# Mutational analysis of a nanobody against a DUF1798 family protein

The target was a DUF1798 family protein from Bacilli.

Target sequence: MLVWKQTTKLIEECEQCVARFWQMREEDRTPDFYGEVKPHADEIHMLLTEWQQEANQWIHRHQPKYMHTQQIASVSEAMEQFVVQSFYKETSKKRFLDAIHSTSYTLKNVERLLKEATQDAIEETND

Starting nanobody, numbered sequentially along the chain: EVQLVESGGGLVQAGGSLRLSCVASGITIIDHLMAWYRQPPGNERDWVATIFKTAILYADSVKGRFTVSRDNAKNTLYLQMNSLEPEDTATYYCWDLRNGIWGQGTLVTVSS

Co-folded model of the target and the binder:
């Protein structure tokens, strides 16, 4: 399922944001904006745009009780910000990590609901 | 069957030390992003520290006093807390990003 795979990739990006932030601080390094920040930010923006479209379509079709388009929008808004922030050693640690942890929690709940729906559909088809 | 169980909390005098443990079962935490949070009485949970592989980050309020480590053989995350202050009084939780789970917490009380 495409939206499930996209959700897993976004969870992995949350982890990579933490690793990147730590590495920038450990190395005391200023990023090359056009060489590394913008290309990665654009890639994640594309993934978020596609994910949001797929997730919203899935929500409209299945009308899940505990997943809403507002949560999808909130994840996208948060990730757009902290993906860029992860490149800069001057980023506030607390706000940055709180945003990642909160967004990761939401993404993990979405992933779990999608896995359950996929498993239920597969089991019914095999009967 | 994924569980995180915190322990090691208790009553300690200001200036003292405690080591908290977070034992994971049903998962291997070695490469997981893990965090420590704390919830002071009557307040929201507040970030303490995050570890992911070799990356370790601390809240400014605990930097230099608290140390995160892990023991791979015991599948356990530790929080060594030194120079404790009454403001450190809270229920401490560990958290696993990969599975989206919290432990039940361990209470630390620091008396003046």
């Amino acid at each position: 399922m495409l939206v499930w795979k996209q959700t897993t990739k976004l969870i992995e990006e949350c982890e990579q944001c933490v690793a990147r932030f730590w590495q920038m601080r450990e190395e005391d390094r200023t990023p090359d904006f056009y060489g590394e920040v913008k290309p990665h930010a654009d890639e994640i923006h594309m993934l978020l745009t596609e994910w949001q479209q797929e997730a919203n379509q899935w929500i409209h079709r299945h009308q899940p009780k505990y997943m809403h388009t507002q949560q999808i929008a909130s994840v996208s808004e948060a990730m757009e910000q902290f993906v860029v922030q992860s490149f800069y050693k001057e980023t506030s640690k607390k706000r940055f990590l709180d945003a990642i942890h909160s967004t990761s929690y939401t993404l993990k709940n979405v992933e779990r609901l999608l896995k359950e729906a996929t498993q239920d559909a597969i089991e019914e088809t095999n009967d | 069957e994924v569980q995180l169980v915190e322990s090691g909390g208790g009553l300690v005098q200001a200036g003292g030390s405690l080591r908290l443990s977070c034992v994971a079962s049903g998962i291997t935490i070695i490469d997981h992003l893990m965090a420590w949070y704390r919830q002071p009485p009557g307040n929201e949970r507040d970030w303490v520290a995050t570890i992911f592989k070799t990356a370790i980050l601390y809240a400014d309020s605990v930097k230099g006093r608290f140390t995160v480590s892990r023991d791979n053989a015991k599948n356990t995350l530790y929080l060594q807390m030194n120079s404790l202050e009454p403001e450190d009084t809270a229920t401490y939780y560990c958290w696993d990003l990969r599975n989206g789970i919290w432990g039940q917490g361990t209470l630390v009380t620091v008396s003046s």

All structures and binding effects described here were computed, and would need confirming by experiment.

## 1. L to Y at position 57

All told, the mutant with L to Y at position 57 of the nanobody was predicted to bind far more strongly than the starting design. In CDR2, L57 had rested against target F21, W22 and L97. The tyrosine kept W22 but otherwise lay along target Q23 and E26, and the nanobody shifted its pose.

Binder L33 gained a backbone hydrogen bond to target E15 and contact with A19, while binder E44 replaced D46 in a salt bridge to target K94. Binder Y37 lost its hydrogen bond to target D98, and binder W47 left target K93. A broad ring with a polar tip may have suited this partly polar surface, although the rearrangement could also have contributed. This mutant became the working design.

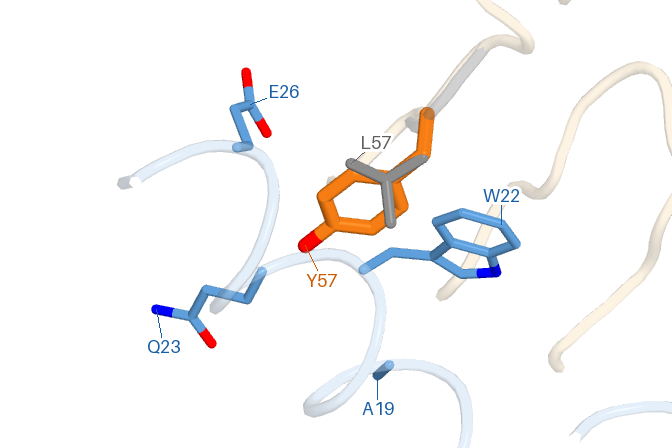
L to Y at position 57, with the old binder laid onto the new pose, showing the old side chain in gray, the new in orange, and target A19, W22, Q23 and E26 in blue. The close-ups each come from a single predicted structure, whose polar contacts are dashed; the discussion ignores those that don't recur across predictions.

## 2. R to I at position 98

R to I at position 98 appeared highly detrimental to predicted binding. This CDR3 arginine had formed salt bridges with target E12 and E15, and without it the nanobody could not be placed reliably. A short, uncharged side chain presumably left the acidic patch without a partner. R98 was retained.

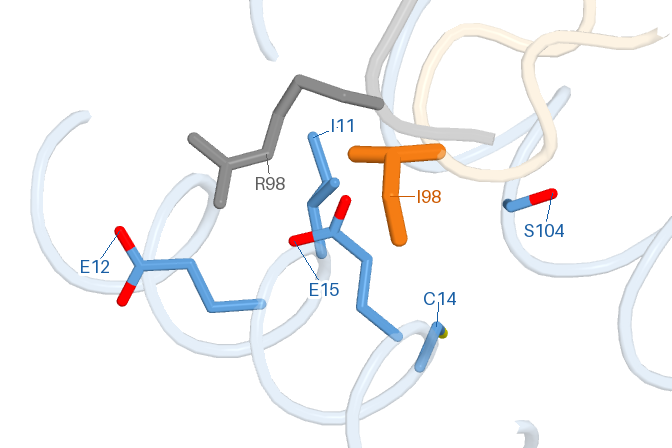
R to I at position 98, superposed on the earlier pose, with target I11, E12, C14, E15 and S104.

## 3. F to L at position 52

Consider F to L at position 52, which greatly worsened modelled binding. The CDR2 phenylalanine had covered target E15, Q16 and A19, whereas the mutant had no dependable binding orientation. Leucine kept the hydrophobic character, so the size or flat face of the ring probably mattered. The working design kept F52.

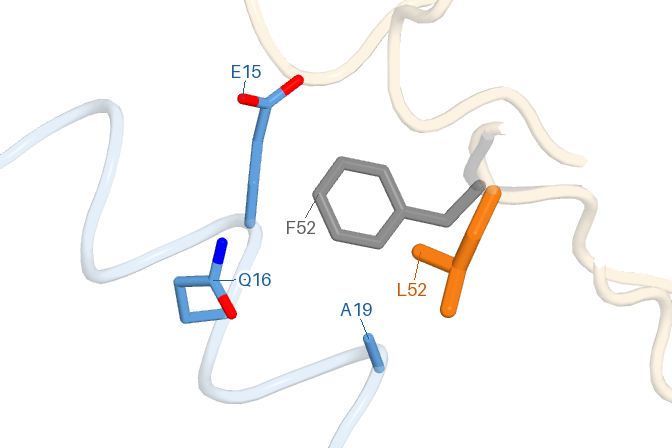
F to L at position 52, superposed on the earlier pose, with target E15, Q16 and A19.

## 4. L to K at position 33

Overall, the mutant with L to K at position 33 was expected to bind far more weakly. In CDR1, L33 had nestled against target E15, V18 and A19, with a backbone hydrogen bond to E15. No convincing complex emerged with lysine. Despite the nearby glutamate, placing a charge against valine and alanine was probably costly, and the mutation was discarded.

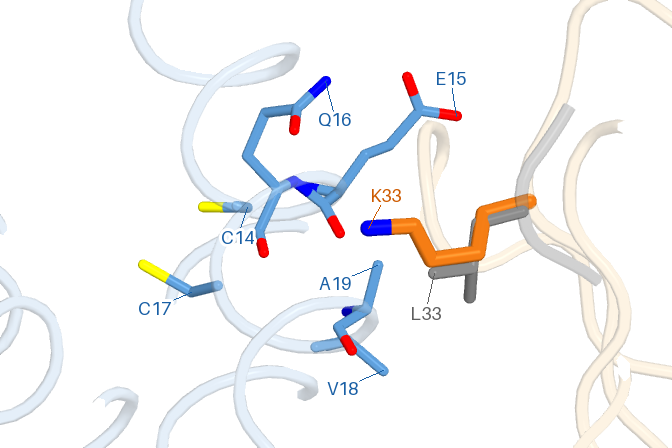
L to K at position 33, superposed on the earlier pose, with target C14 through A19.

## 5. Y to H at position 57

Y to H at position 57 appeared very harmful to computed binding. Tyrosine had spanned target W22, Q23 and E26, but the placement of the histidine mutant was uncertain. The smaller, more polar ring may have covered too little of that surface, suggesting that aromaticity alone was insufficient. Y57 stayed in the working design.

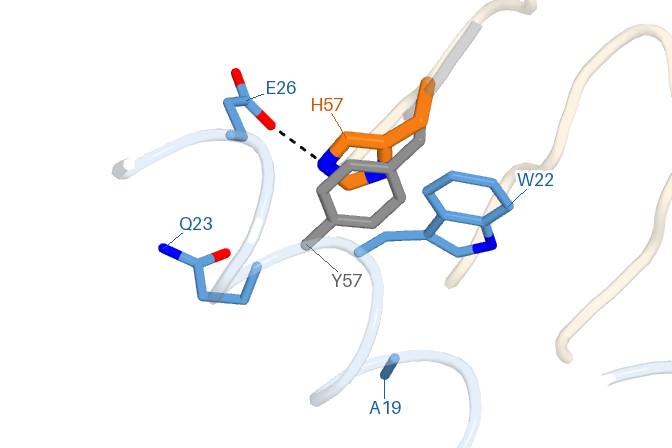
Y to H at position 57, beside target A19, W22, Q23 and E26.

## 6. L to F at position 33

Next came L to F at position 33, which sharply worsened predicted binding. Leucine had fitted against target E15, V18 and A19, while phenylalanine gave no trustworthy pose. Because the replacement was also hydrophobic, its bulk and rigidity were the likelier problem. Leucine was kept.

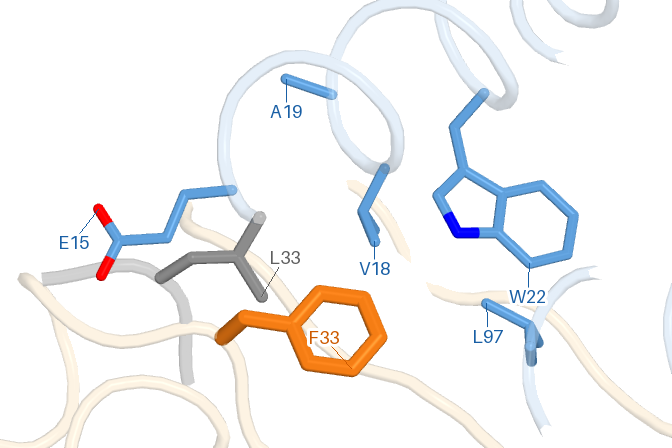
L to F at position 33, beside target E15, V18, A19, W22 and L97.

## 7. N to E at position 99

On balance, the mutant with N to E at position 99 was predicted to bind more strongly. The CDR3 asparagine had only grazed target K108, whereas glutamate formed a salt bridge with it. Added length and a complementary charge apparently turned a marginal contact into a useful one. E99 joined Y57 in the working design.

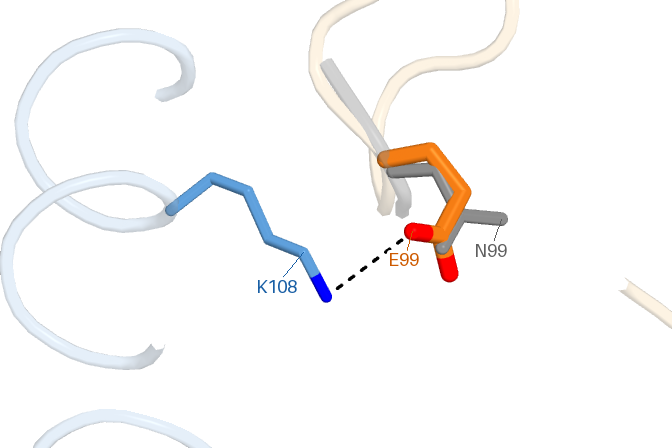
N to E at position 99, beside target K108.

## 8. Y to W at position 57

Y to W at position 57 appeared beneficial to modelled binding. Tryptophan preserved the contacts with target W22, Q23 and E26, extended to A19, and added hydrogen bonds to Q23 and E26. The larger ring system probably covered more of the helix while also engaging its polar groups. W57 was carried forward with E99.

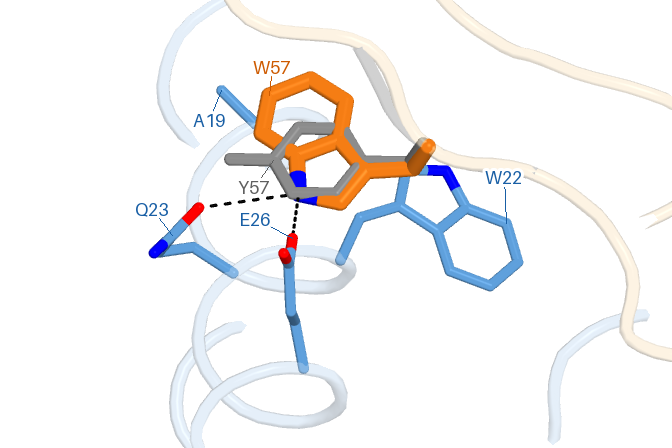
Y to W at position 57, beside target A19, W22, Q23 and E26.

## 9. G to A at position 100

Consider G to A at position 100, which improved computed binding. This CDR3 glycine had made only glancing contact with target Y105. Alanine settled against target K108, and the neighbouring binder residue E99 gained a backbone hydrogen bond to target R112. The methyl group may have both supplied packing surface and restrained the loop. A100 entered the working design.

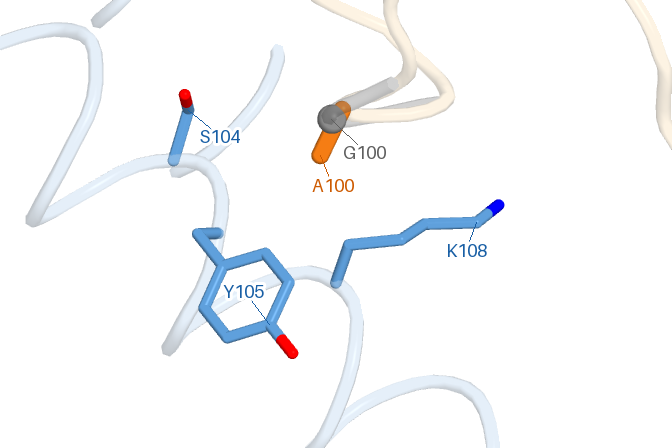
G to A at position 100, beside target S104, Y105 and K108.

## 10. W to V at position 57

All told, the mutant with W to V at position 57 was expected to bind much more weakly. Valine touched only target W22, giving up A19 and the packing and hydrogen bonds at Q23 and E26. It was probably too short to span the site, and a new contact between binder W47 and target L97 did not compensate. W57 was retained.

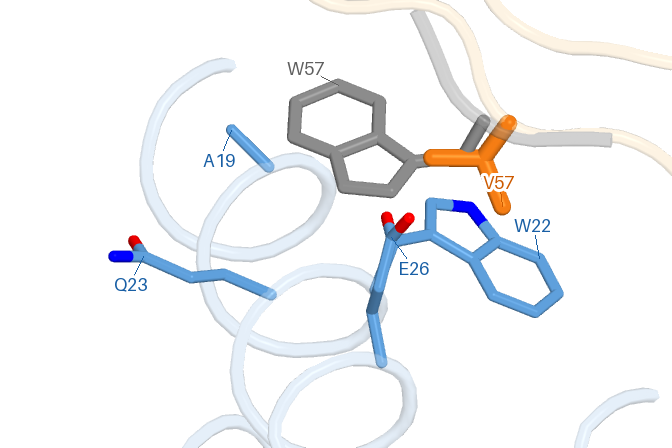
W to V at position 57, beside target A19, W22, Q23 and E26.

## 11. W to I at position 95

W to I at position 95 appeared severely detrimental to predicted binding. The CDR3 tryptophan had leaned on target H101, and the mutant had no well-defined position on the target. Isoleucine may have lacked the broad face needed against histidine, though a role for W95 in supporting the loop was also possible. The mutation was not adopted.

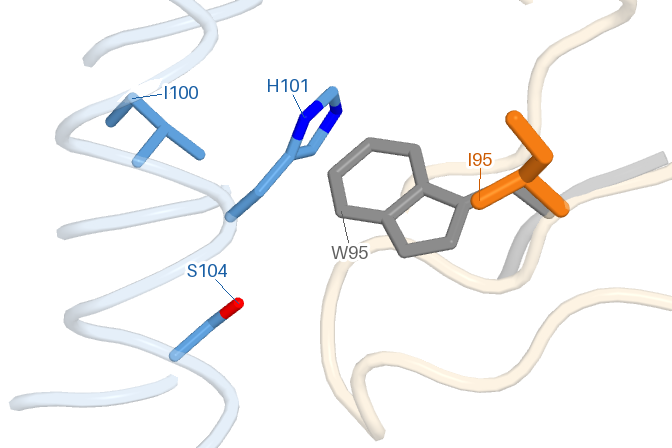
W to I at position 95, superposed on the earlier pose, with target I100, H101 and S104.

## 12. R to I at position 98

Consider R to I at position 98 in the updated working design, where it again greatly worsened modelled binding. This time a pose was obtained, with isoleucine against target I11 and E15 but without the salt bridges to E12 and E15. Binder F52 also lost target Q16, binder L97 lost target S104, and binder E99 lost its backbone hydrogen bond to target R112. Hydrophobic contact seemed a poor substitute for charge pairing, and R98 remained.

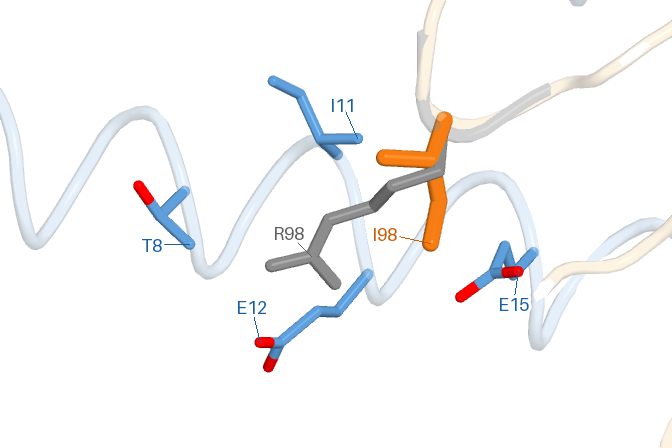
R to I at position 98, beside target T8, I11, E12 and E15.

## 13. L to H at position 33

Overall, the mutant with L to H at position 33 was predicted to bind far less strongly. Where leucine had met target E15, V18 and A19, histidine yielded no reliable arrangement. Together with the lysine and phenylalanine results, this suggested a snug site suited to a moderately sized aliphatic side chain. The working design was unchanged.

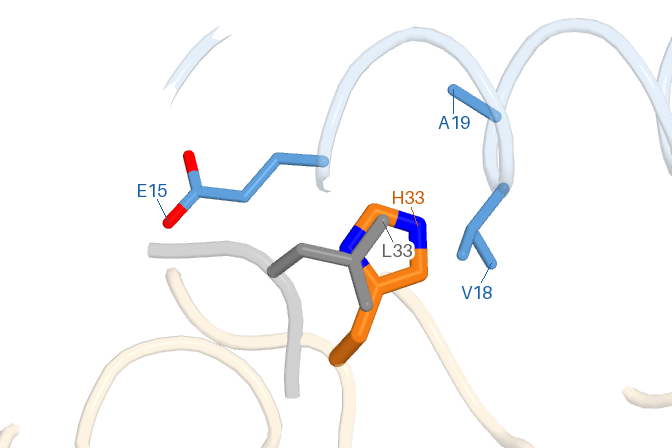
L to H at position 33, beside target E15, V18 and A19.

## 14. W to M at position 57

W to M at position 57 appeared strongly unfavourable for computed binding. Methionine lay against target F21 and W22, abandoning A19, Q23 and E26, and the nanobody moved. Binder W47 picked up target K93 and L97, and binder A55 met target W22. Meanwhile, binder L33 lost target A19 and its backbone hydrogen bond to E15, and the salt bridge from binder E44 to target K94 broke.

These contacts resembled those of the starting design, implying that a large ring at position 57 helped to hold the newer pose. Tryptophan was kept.

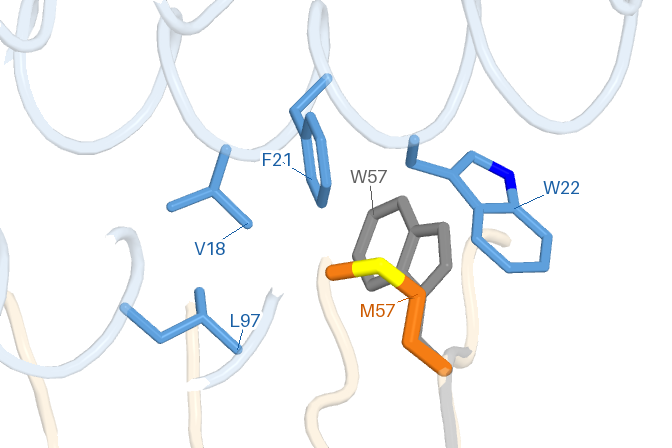
W to M at position 57, with the old binder laid onto the new pose, beside target V18, F21, W22 and L97.

## 15. T to V at position 50

Next came T to V at position 50, which left predicted binding about the same. Both residues touched target W22 from CDR2. Since they have nearly the same shape, the threonine hydroxyl probably contributed little in this pose. The working design kept T50.

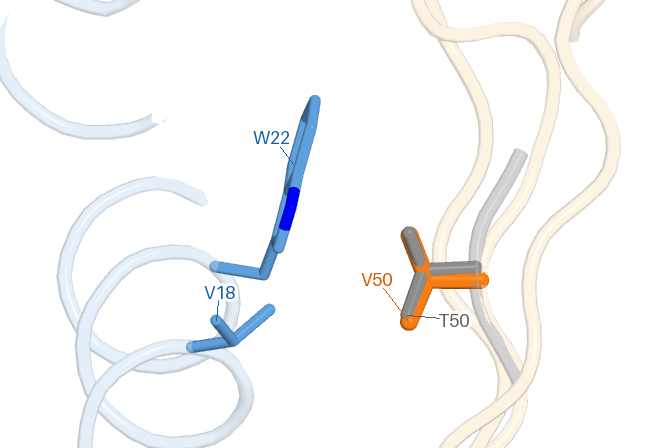
T to V at position 50, beside target V18 and W22.

## 16. W to L at position 57

In sum, the mutant with W to L at position 57 was computed to bind far more weakly. Restoring the original leucine brought back contact with target F21 and kept W22, but forfeited A19, Q23 and E26. Binder W47 gained target L97, while binder L33 and T50 lost target A19 and W22, respectively. The large ring thus seemed important even with E99 and A100 present, and it was retained.

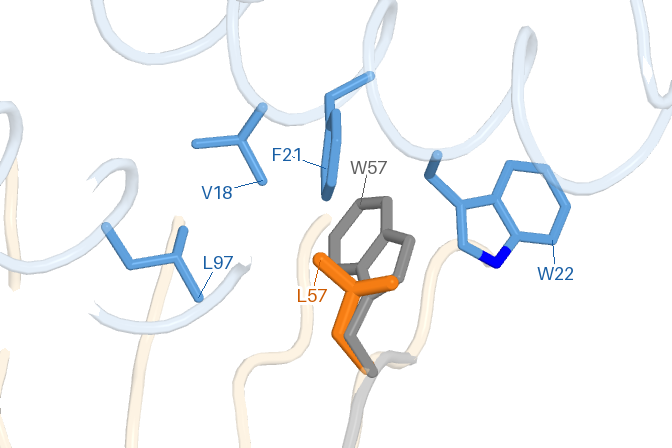
W to L at position 57, with the old binder laid onto the new pose, beside target V18, F21, W22 and L97.

## 17. F to A at position 52

F to A at position 52 appeared highly damaging to modelled binding. The ring had lain across target E15, Q16 and A19, whereas alanine made no persistent contact. Binder L97 also lost target S104, although binder W47 gained target L97. As with leucine, the smaller side chain probably could not cover the helix surface. F52 stayed.

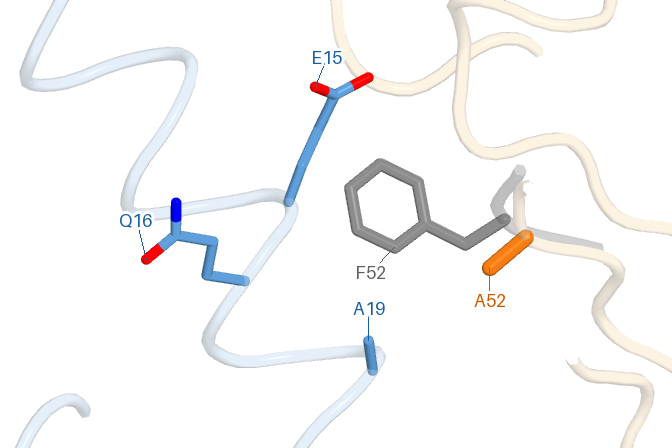
F to A at position 52, beside target E15, Q16 and A19.

## 18. W to N at position 57

Consider W to N at position 57, which greatly reduced predicted binding. Asparagine contacted only target W22 and, despite its amide, did not reproduce the hydrogen bonds to Q23 and E26. Polarity apparently achieved little without sufficient reach and surface area. The mutation was set aside.

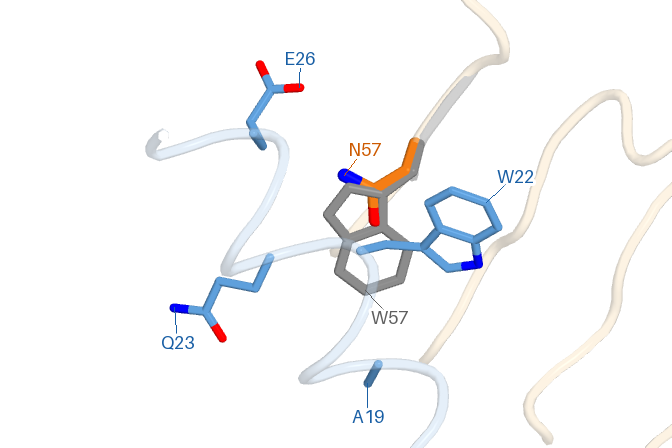
W to N at position 57, beside target A19, W22, Q23 and E26.

## The final design and the preferences of the target

The best design was mutant 9, which combined L to W at position 57, N to E at position 99 and G to A at position 100. It was predicted to bind far more strongly than the starting nanobody, and its interface was modelled with confidence.

Final sequence: EVQLVESGGGLVQAGGSLRLSCVASGITIIDHLMAWYRQPPGNERDWVATIFKTAIWYADSVKGRFTVSRDNAKNTLYLQMNSLEPEDTATYYCWDLREAIWGQGTLVTVSS

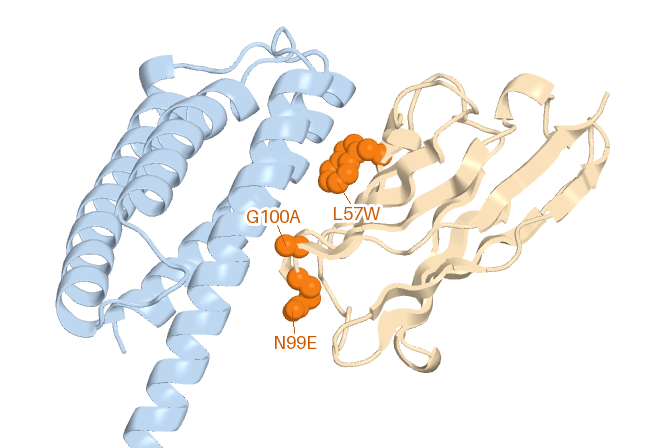
The whole final complex, with the target in pale blue, the binder in pale orange and the side chains that differ from the start as orange spheres.

The predictions favoured a binder that covered the target helix from E15 to E26 with well-fitted side chains: leucine at position 33, phenylalanine at 52, and a large aromatic residue at 57, where tryptophan surpassed tyrosine. They also favoured complementary charges in CDR3, with R98 facing target E12 and E15 and E99 facing target K108, along with alanine over glycine at 100. Binder W95 was preferred against target H101. Binder Y37, E44, W47, L97 and W102 also lined the interface, but their importance was not tested.

The changes to avoid, according to the same predictions, were smaller side chains at positions 52, 57 and 95, a positive charge or a ring at 33, and loss of the positive charge at 98. Position 50 accepted either threonine or valine. Hydrophobicity alone appeared insufficient for this target, whose modelled preference was for broad aromatic faces against its helices and opposite charges beside its acidic and basic residues.